# Fitting a Minibinder to a Sulfur Carrier Protein

A glycine, the last of a pair, tips the tail of the target, a sulfur carrier protein from Actinomycetes. The binding site runs from this tail across the neighboring strands and loops to a helix.

Target sequence: MVTVLLPGPLRGEAGGASRLSVDAGGTLGAVLDELAADHPRLARRIRDERGELRRYVNVYVDGEDCRHSGGLATPVGEGAQVQVLPSVAGG

Starting binder, 89 residues: SGELIRKSEALIREAQRLLEEVKAADIPDKKHLIDVVEAFIEIVESHLEAVRAVSPGDVAGIARLERYYRNLQKMFAMIKRGYEDRRAQ

Structure prediction before any mutation:
């Protein structure tokens, strides 16, 4: 199980939940694919229709910016935390 | 690890103080920055939960959580810079 932590602006797309449990792993891409299956609107706030991460959202795996660790190929192990944080620069 | 618990608790308090500063400030894009700081606090709280739960004998797990804490410090520094940039406008 992987925990996905959501910022306030995205919680409306997750029924108000601040965190979701995802039964997927291996890569960040696989985690986000599973999230999209259960919460398609939330997933579109994170990735565009080409599957690329949106520029106004940063995604971290255990606090490390995924863009510095292989993007969607970033390894995500059992019990990892995936954090979604709005870009500091603003929307 | 007691030291990592204390560090994480201190980071939460620092972030809470920043949140209060942001709320009181007259800056552009304030709502967005509040959302960022609130999300960060919850991320540190989740990290603290993991630190409290780790077995003292899990050397690799403790090392991973220490690295995670250093990453959180970097995130916080970025957030503080975002606040200062807005104040300069």
């Amino acid at each position: 199980m992987v925990t996905v932590l959501l910022p306030g602006p995205l919680r409306g797309e997750a029924g108000g939940a601040s965190r979701l449990s995802v039964d997927a792993g291996g890569t960040l891409g696989a985690v986000l694919d599973e999230l999209a299956a259960d919460h398609p609107r939330l997933a579109r706030r994170i990735r565009d229709e080409r599957g690329e991460l949106r520029r106004y959202v940063n995604v971290y795996v255990d606090g490390e910016d995924c863009r510095h660790s292989g993007g969607l190929a970033t390894p995500v192990g059992e019990g990892a935390q995936v954090q979604v944080l709005p870009s500091v620069a603003g929307g | 690890s007691g030291e990592l618990i204390r560090k994480s608790e201190a980071l939460i308090r620092e972030a809470q103080r920043l949140l209060e500063e942001v709320k009181a400030a007259d800056i552009p894009d304030k709502k967005h920055l509040i959302d960022v700081v609130e999300a960060f606090i919850e991320i540190v709280e989740s990290h603290l939960e993991a630190v409290r739960a780790v077995s003292p004998g899990d050397v690799a797990g403790i090392a991973r959580l220490e690295r995670y804490y250093r990453n959180l410090q970097k995130m916080f520094a970025m957030i503080k810079r975002g606040y200062e940039d807005r104040r300069a406008q």

All structures here are models, and every effect on binding is a computed estimate that no experiment has tested.

The binder meets the target with helices 2 and 3. Each design makes one or two swaps in the template, the best binder so far, and is compared with it. Swaps always refer to binder residues.

## 1. E42M + N71G

E42M + N71G is predicted to enhance affinity over the starting binder. On helix 2, E42 forms a salt bridge with target R11, whereas M42 lies against target L5. On helix 3, N71 rests on target G63, which G71 only grazes. A nonpolar contact may be worth more here than an ion pair that competes with water, but either swap could be responsible. Both enter the template.

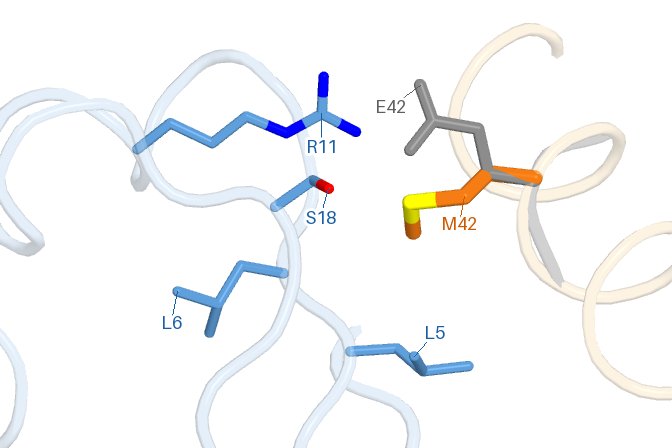
E42M near target L5, L6, R11 and S18, with the old side chain gray, the new one orange and target residues blue. The close-ups each come from a single predicted structure, whose polar contacts are dashed; the description keeps to bonds found in a majority of the models.

## 2. V36A

Carrying V36A, the binder is expected to attach less firmly. V36, on helix 2, covers target L85 and P86, but alanine reaches only P86. Binder H32 and L33 find new contacts around the tail, while H32 loses target G90 and binder M75 loses target G63. The branched side chain probably fills a nonpolar space that a methyl group cannot. V36 stays.

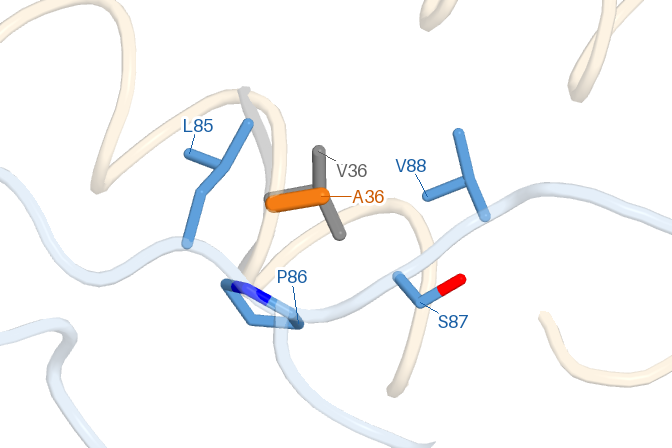
V36A beside target L85, P86, S87 and V88.

## 3. M75A

The M75A variant performs far worse than the template in the prediction. M75 extends from helix 3 onto target Y60 and G63. With alanine, the binder has no reliable modeled placement, so its contacts cannot be described. Methionine's long, pliable side chain likely supplies packing on which the interface depends, and it is kept.

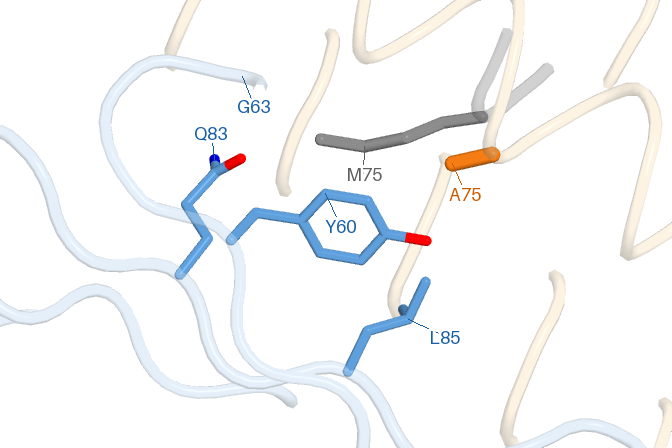
M75A with target Y60, G63, Q83 and L85.

## 4. V36N

The computed outcome of V36N is a large loss of binding. Asparagine still touches target P86 and adds a hydrogen bond to its backbone, but gives up target L85. Binder M78 also loses target V88. The new bond apparently does not repay the cost of placing an amide on a nonpolar patch. Valine, the only residue of those tried here to reach L85, remains.

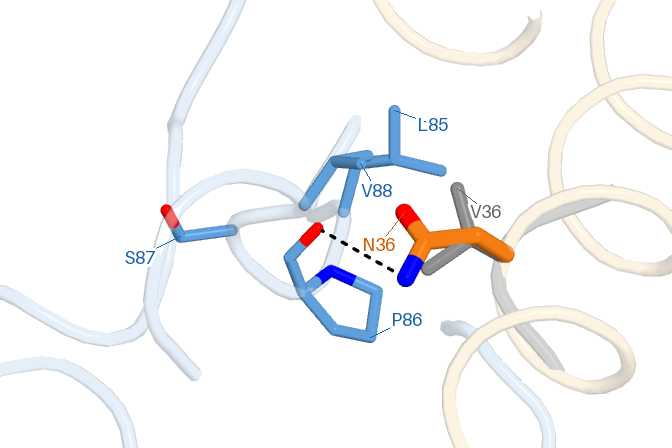
V36N against target L85, P86, S87 and V88.

## 5. E49W + G82F

Carrying E49W + G82F, the modeled complex appears far less stable. In the template, E49 on helix 2 pairs with target R19, and G82 on helix 3 just brushes target V88. The variant yields no trustworthy binding geometry. A phenyl ring may crowd the tail where glycine left room, or tryptophan may fit poorly near R19. The effects cannot be separated, and neither swap is kept.

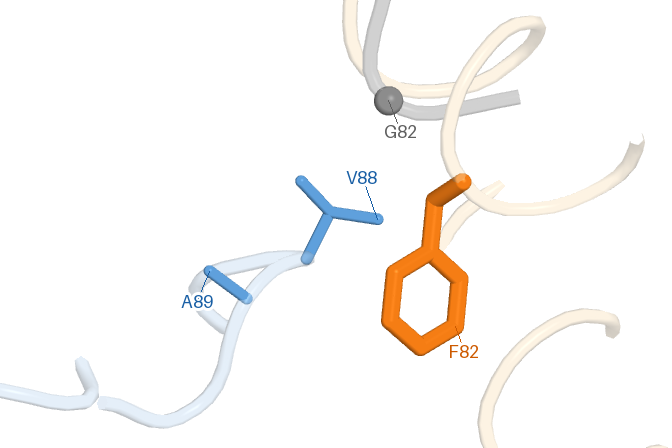
G82F near target V88 and A89.

## 6. A50L

A50L is predicted to enhance affinity for the target. A50, on helix 2, scarcely reaches target Q81, while leucine settles against it. Glutamine has a polar tip, but its methylene groups offer a surface for nonpolar packing, so leucine plausibly helps by closing a gap. L50 joins the template.

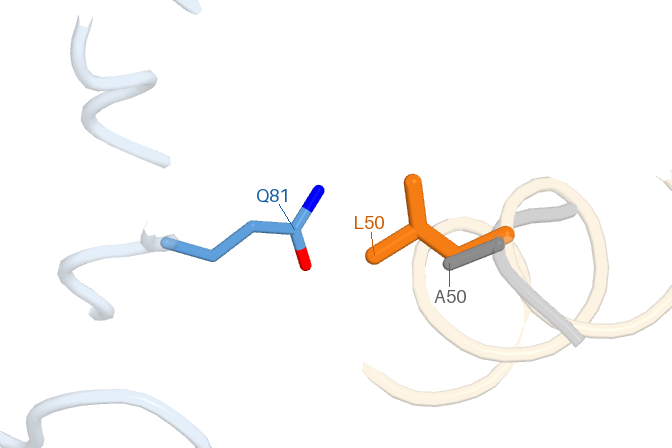
A50L next to target Q81.

## 7. M75F + R86K

With M75F + R86K, the binder is expected to attach far less firmly. In the template, M75 lies on target Y60 and G63, and R86, also on helix 3, hydrogen-bonds to the backbone of target V88. No dependable docked structure emerges for the variant. A rigid ring may not fit where methionine bends, and lysine may not reproduce arginine's bond. Position 75 is already known to be sensitive, but either swap could do the damage. Both are dropped.

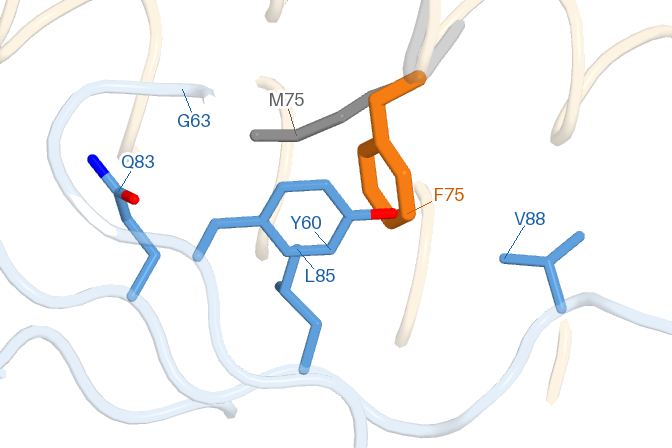
M75F among target Y60, G63, Q83, L85 and V88.

## 8. H32Y + I79L

The H32Y + I79L variant is predicted to perform on par with the template. H32, on helix 2, bonds to the backbone of target S87 and touches target G90. Tyrosine preserves these contacts and spreads over target P86, S87, V88 and G91. On helix 3, L79 leans on target V88, which I79 hardly meets. Binder R86 gains a bond to the backbone of target G90, while binder M78 loses V88. The broader coverage brings no net benefit, perhaps because a flexible tail is costly to hold still. The template is unchanged.

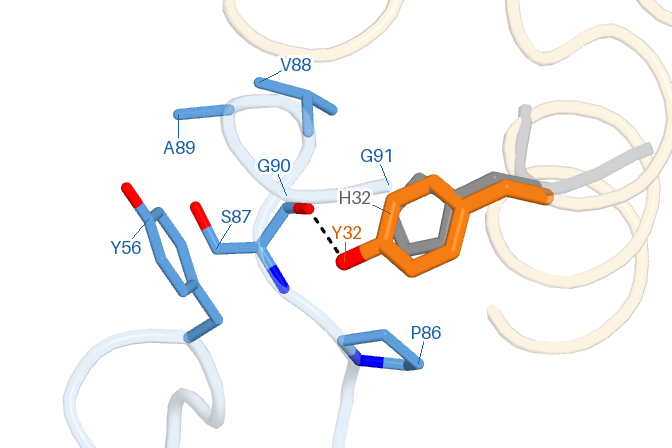
H32Y with target Y56 and the stretch from P86 to G91.

## 9. L50F + Y68F

The computed result of L50F + Y68F is a loss of binding. F50 contacts target Q81, as leucine does. Y68, on helix 3, lies across target D62, G63, Q81 and Q83 and hydrogen-bonds to the glutamines. F68 covers the same residues without those bonds. A ring that covers polar groups without bonding to them may be costly, though the extra bulk at position 50 could also matter. Neither swap is retained.

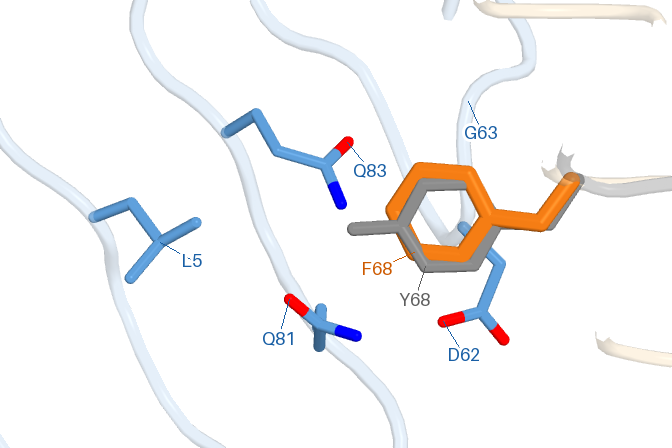
Y68F facing target L5, D62, G63, Q81 and Q83.

## 10. H32N

Carrying H32N, the modeled complex appears as stable as the template. Like histidine, asparagine bonds to the backbone of target S87 and touches target G90. Histidine, tyrosine and asparagine all make that bond, which suggests that side-chain size matters little here. H32 stays.

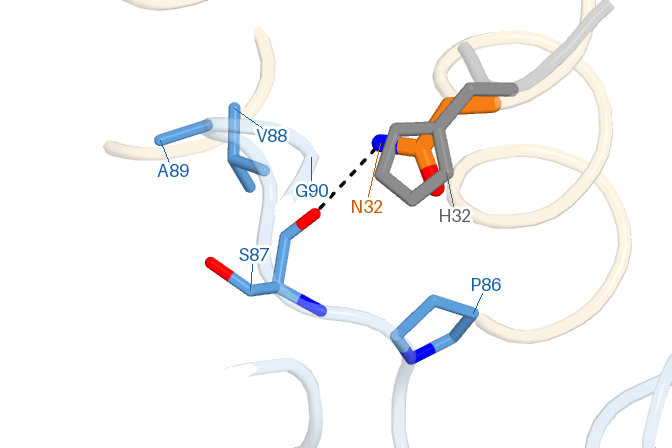
H32N along target P86, S87, V88, A89 and G90.

## 11. Y68M + Y69H

Y68M + Y69H is predicted to enhance affinity. M68 touches only target D62, giving up tyrosine's contact with target G63 and its packing and hydrogen bonds with target Q81 and Q83. Neighboring position 69 has no consistent target contact with either residue. Elsewhere, binder R64 gains a hydrogen bond to the backbone of target G79, and binder M75 shifts from target G63 to L85. Removing the ring may let helix 3 seat better, although an indirect effect of H69 cannot be excluded. Both swaps enter the template.

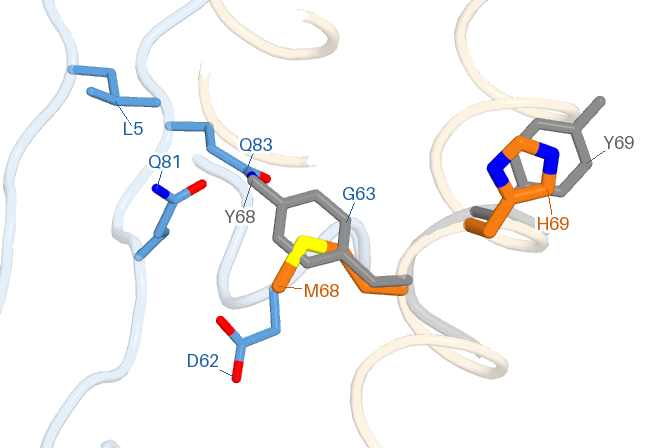
Y68M + Y69H near target L5, D62, G63, Q81 and Q83.

## 12. M42E + M68Y

Carrying M42E + M68Y, which restores two starting residues, the binder is expected to attach less firmly. E42 trades target L5 for the salt bridge with target R11. Y68 regains target G63 and its hydrogen bonds to target Q81 and Q83. Binder M75 touches G63 again, and binder V36 loses a contact that it has with target V88 in the template. The restored polar bonds seem not to compensate for the altered packing, although neither swap is isolated. Both methionines stay.

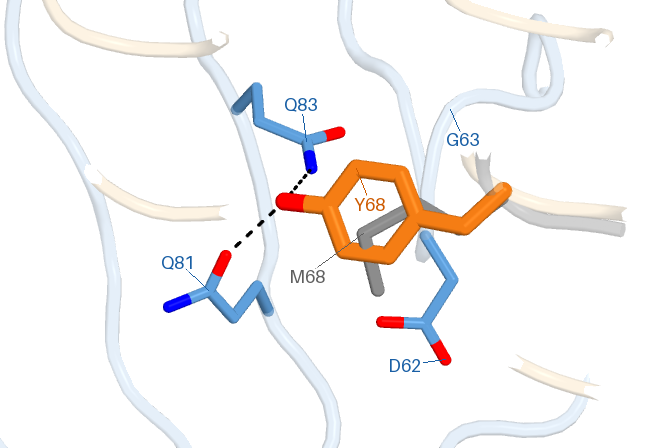
M68Y across target D62, G63, Q81 and Q83.

## 13. S46V

The S46V variant performs on par with the template in the prediction. S46, on helix 2, touches target L5 and hydrogen-bonds to target Q81. Valine holds the L5 contact but has no hydroxyl to make the bond. Either that bond contributes little or valine's nonpolar surface offsets its loss. S46 is retained.

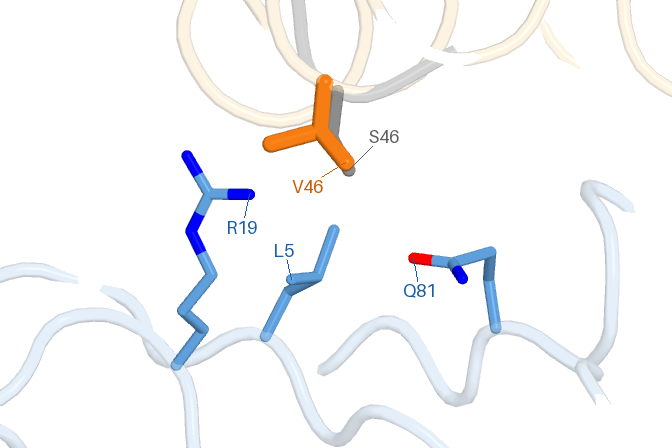
S46V with target L5, R19 and Q81.

## 14. M68F

The predicted outcome of M68F is a loss of binding. Phenylalanine extends beyond target D62 to G63, Q81 and Q83, and binder M75 regains G63. However, binder R64 loses its bond to target G79, binder V36 loses target V88, and binder S46 loses target L5. This single swap supports the inference that a ring at position 68 gains local contacts at the expense of fit elsewhere. M68 remains.

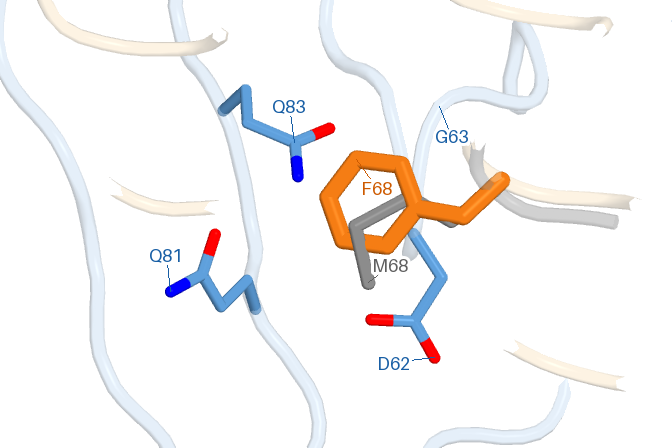
M68F against target D62, G63, Q81 and Q83.

## 15. M78Q

With M78Q, the modeled complex appears as stable as the template. M78, on helix 3, rests on target V88, whereas glutamine only skims V88 and target Y60. The methionine contact therefore seems dispensable, at least when a neutral residue of similar length takes its place. The template keeps M78.

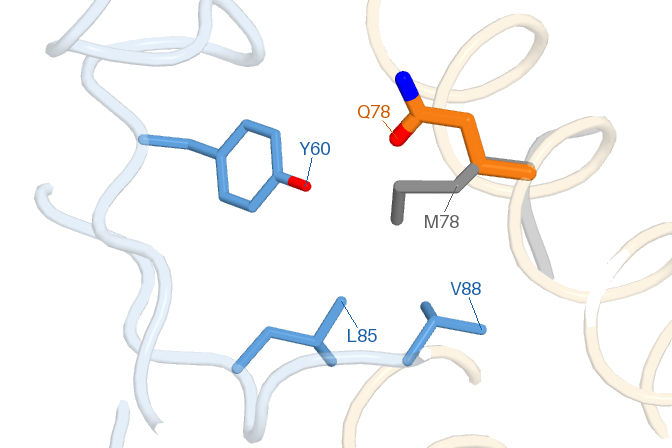
M78Q near target Y60, L85 and V88.

## 16. A39F + M78E

A39F + M78E is predicted to reduce affinity sharply. A39, on helix 2, sits against target P7, while phenylalanine also presses on target L5, L6, V84 and L85. E78 makes only glancing contact with target Y60 and V88. Binder M42 picks up target S18 and binder M68 picks up target Q81, but binder V36 loses target L85, P86 and V88 altogether. The ring probably wedges V36 off its patch. Tolerance of Q78 also points toward A39F, though glutamate's charge has not been tested alone. Both swaps are dropped.

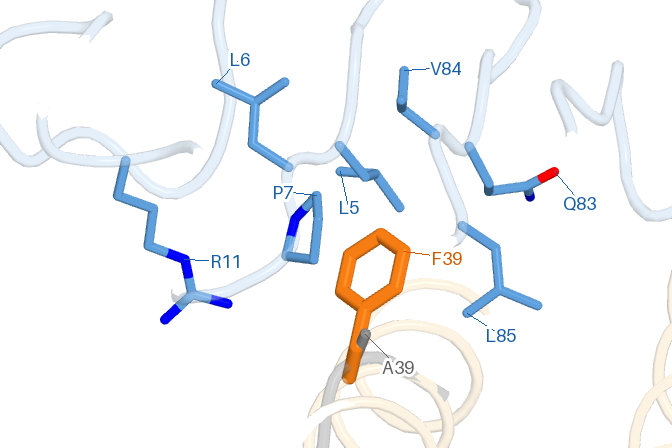
A39F among target L5, L6, P7, R11, Q83, V84 and L85.

## 17. D35I

Carrying D35I, the binder is expected to attach with about equal firmness. Aspartate and isoleucine at this helix 2 position both lie against target P9. Such indifference to charge suggests a partly exposed contact at the rim of the interface. D35 stays.

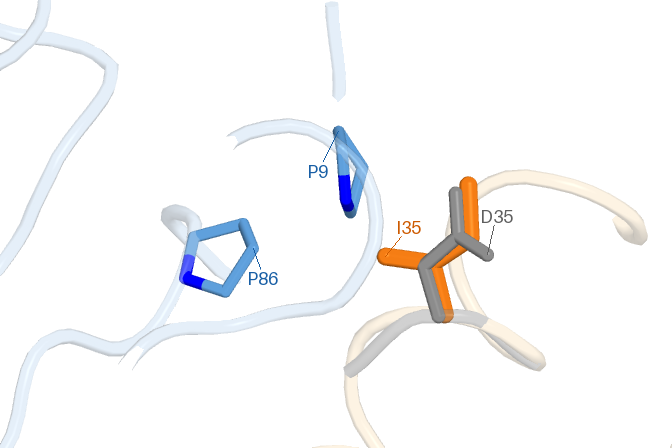
D35I with target P9 and P86.

## 18. E49Q

The E49Q variant is predicted to perform on par with the template. Glutamine lacks the charge for E49's salt bridge and makes only faint contact with target R19. The ion pair apparently adds little, so its loss alone is unlikely to explain the result of design 5. E49 is kept.

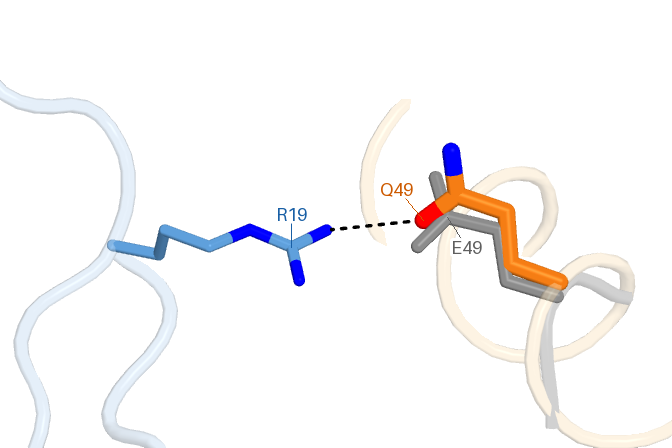
E49Q beside target R19.

## The resulting binder

The best binder is design 11, which carries E42M + A50L + Y68M + Y69H + N71G and is predicted to bind far better than the starting sequence. Its interface is modeled with confidence and includes a salt bridge between binder R64 and target D62.

Final sequence: SGELIRKSEALIREAQRLLEEVKAADIPDKKHLIDVVEAFIMIVESHLELVRAVSPGDVAGIARLERMHRGLQKMFAMIKRGYEDRRAQ

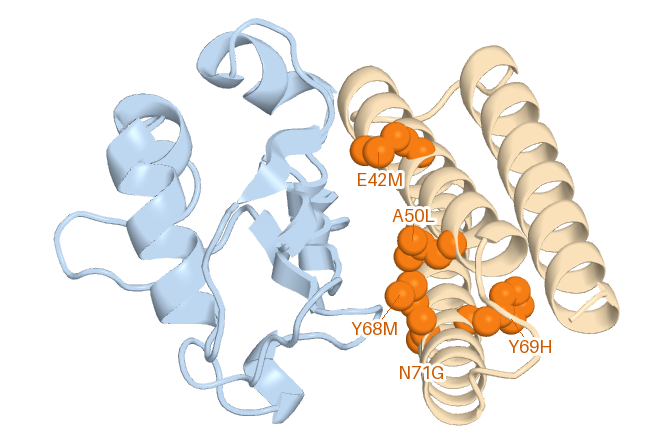
The whole final complex, with the target pale blue, the binder pale orange and side chains that differ from the start as orange spheres.

## What this target wants

The predictions favor nonpolar side chains of the right size. The clearest anchors are binder V36, on target L85, P86 and V88, and binder M75, on target Y60 and L85. Leucine suits binder position 50, beside target Q81, and flexible methionine suits position 68, beside target D62. Methionine at 42, against target L5, is also favored, though it was only tested alongside other swaps.

Binder positions 32, 35, 46, 49 and 78 accept some substitutions with little predicted change. Every residue tried at 32 maintains the bond to the backbone of target S87, while the polar bonds at 46 and 49 appear optional.

The models argue against shrinking either anchor, putting a polar residue at 36, or placing phenylalanine at 68. Large rings at 39, 49, 50, 75 and 82 also deserve caution, since each appears only in a paired design predicted to bind worse. On this surface, a new contact seems most useful when it leaves the anchors well seated.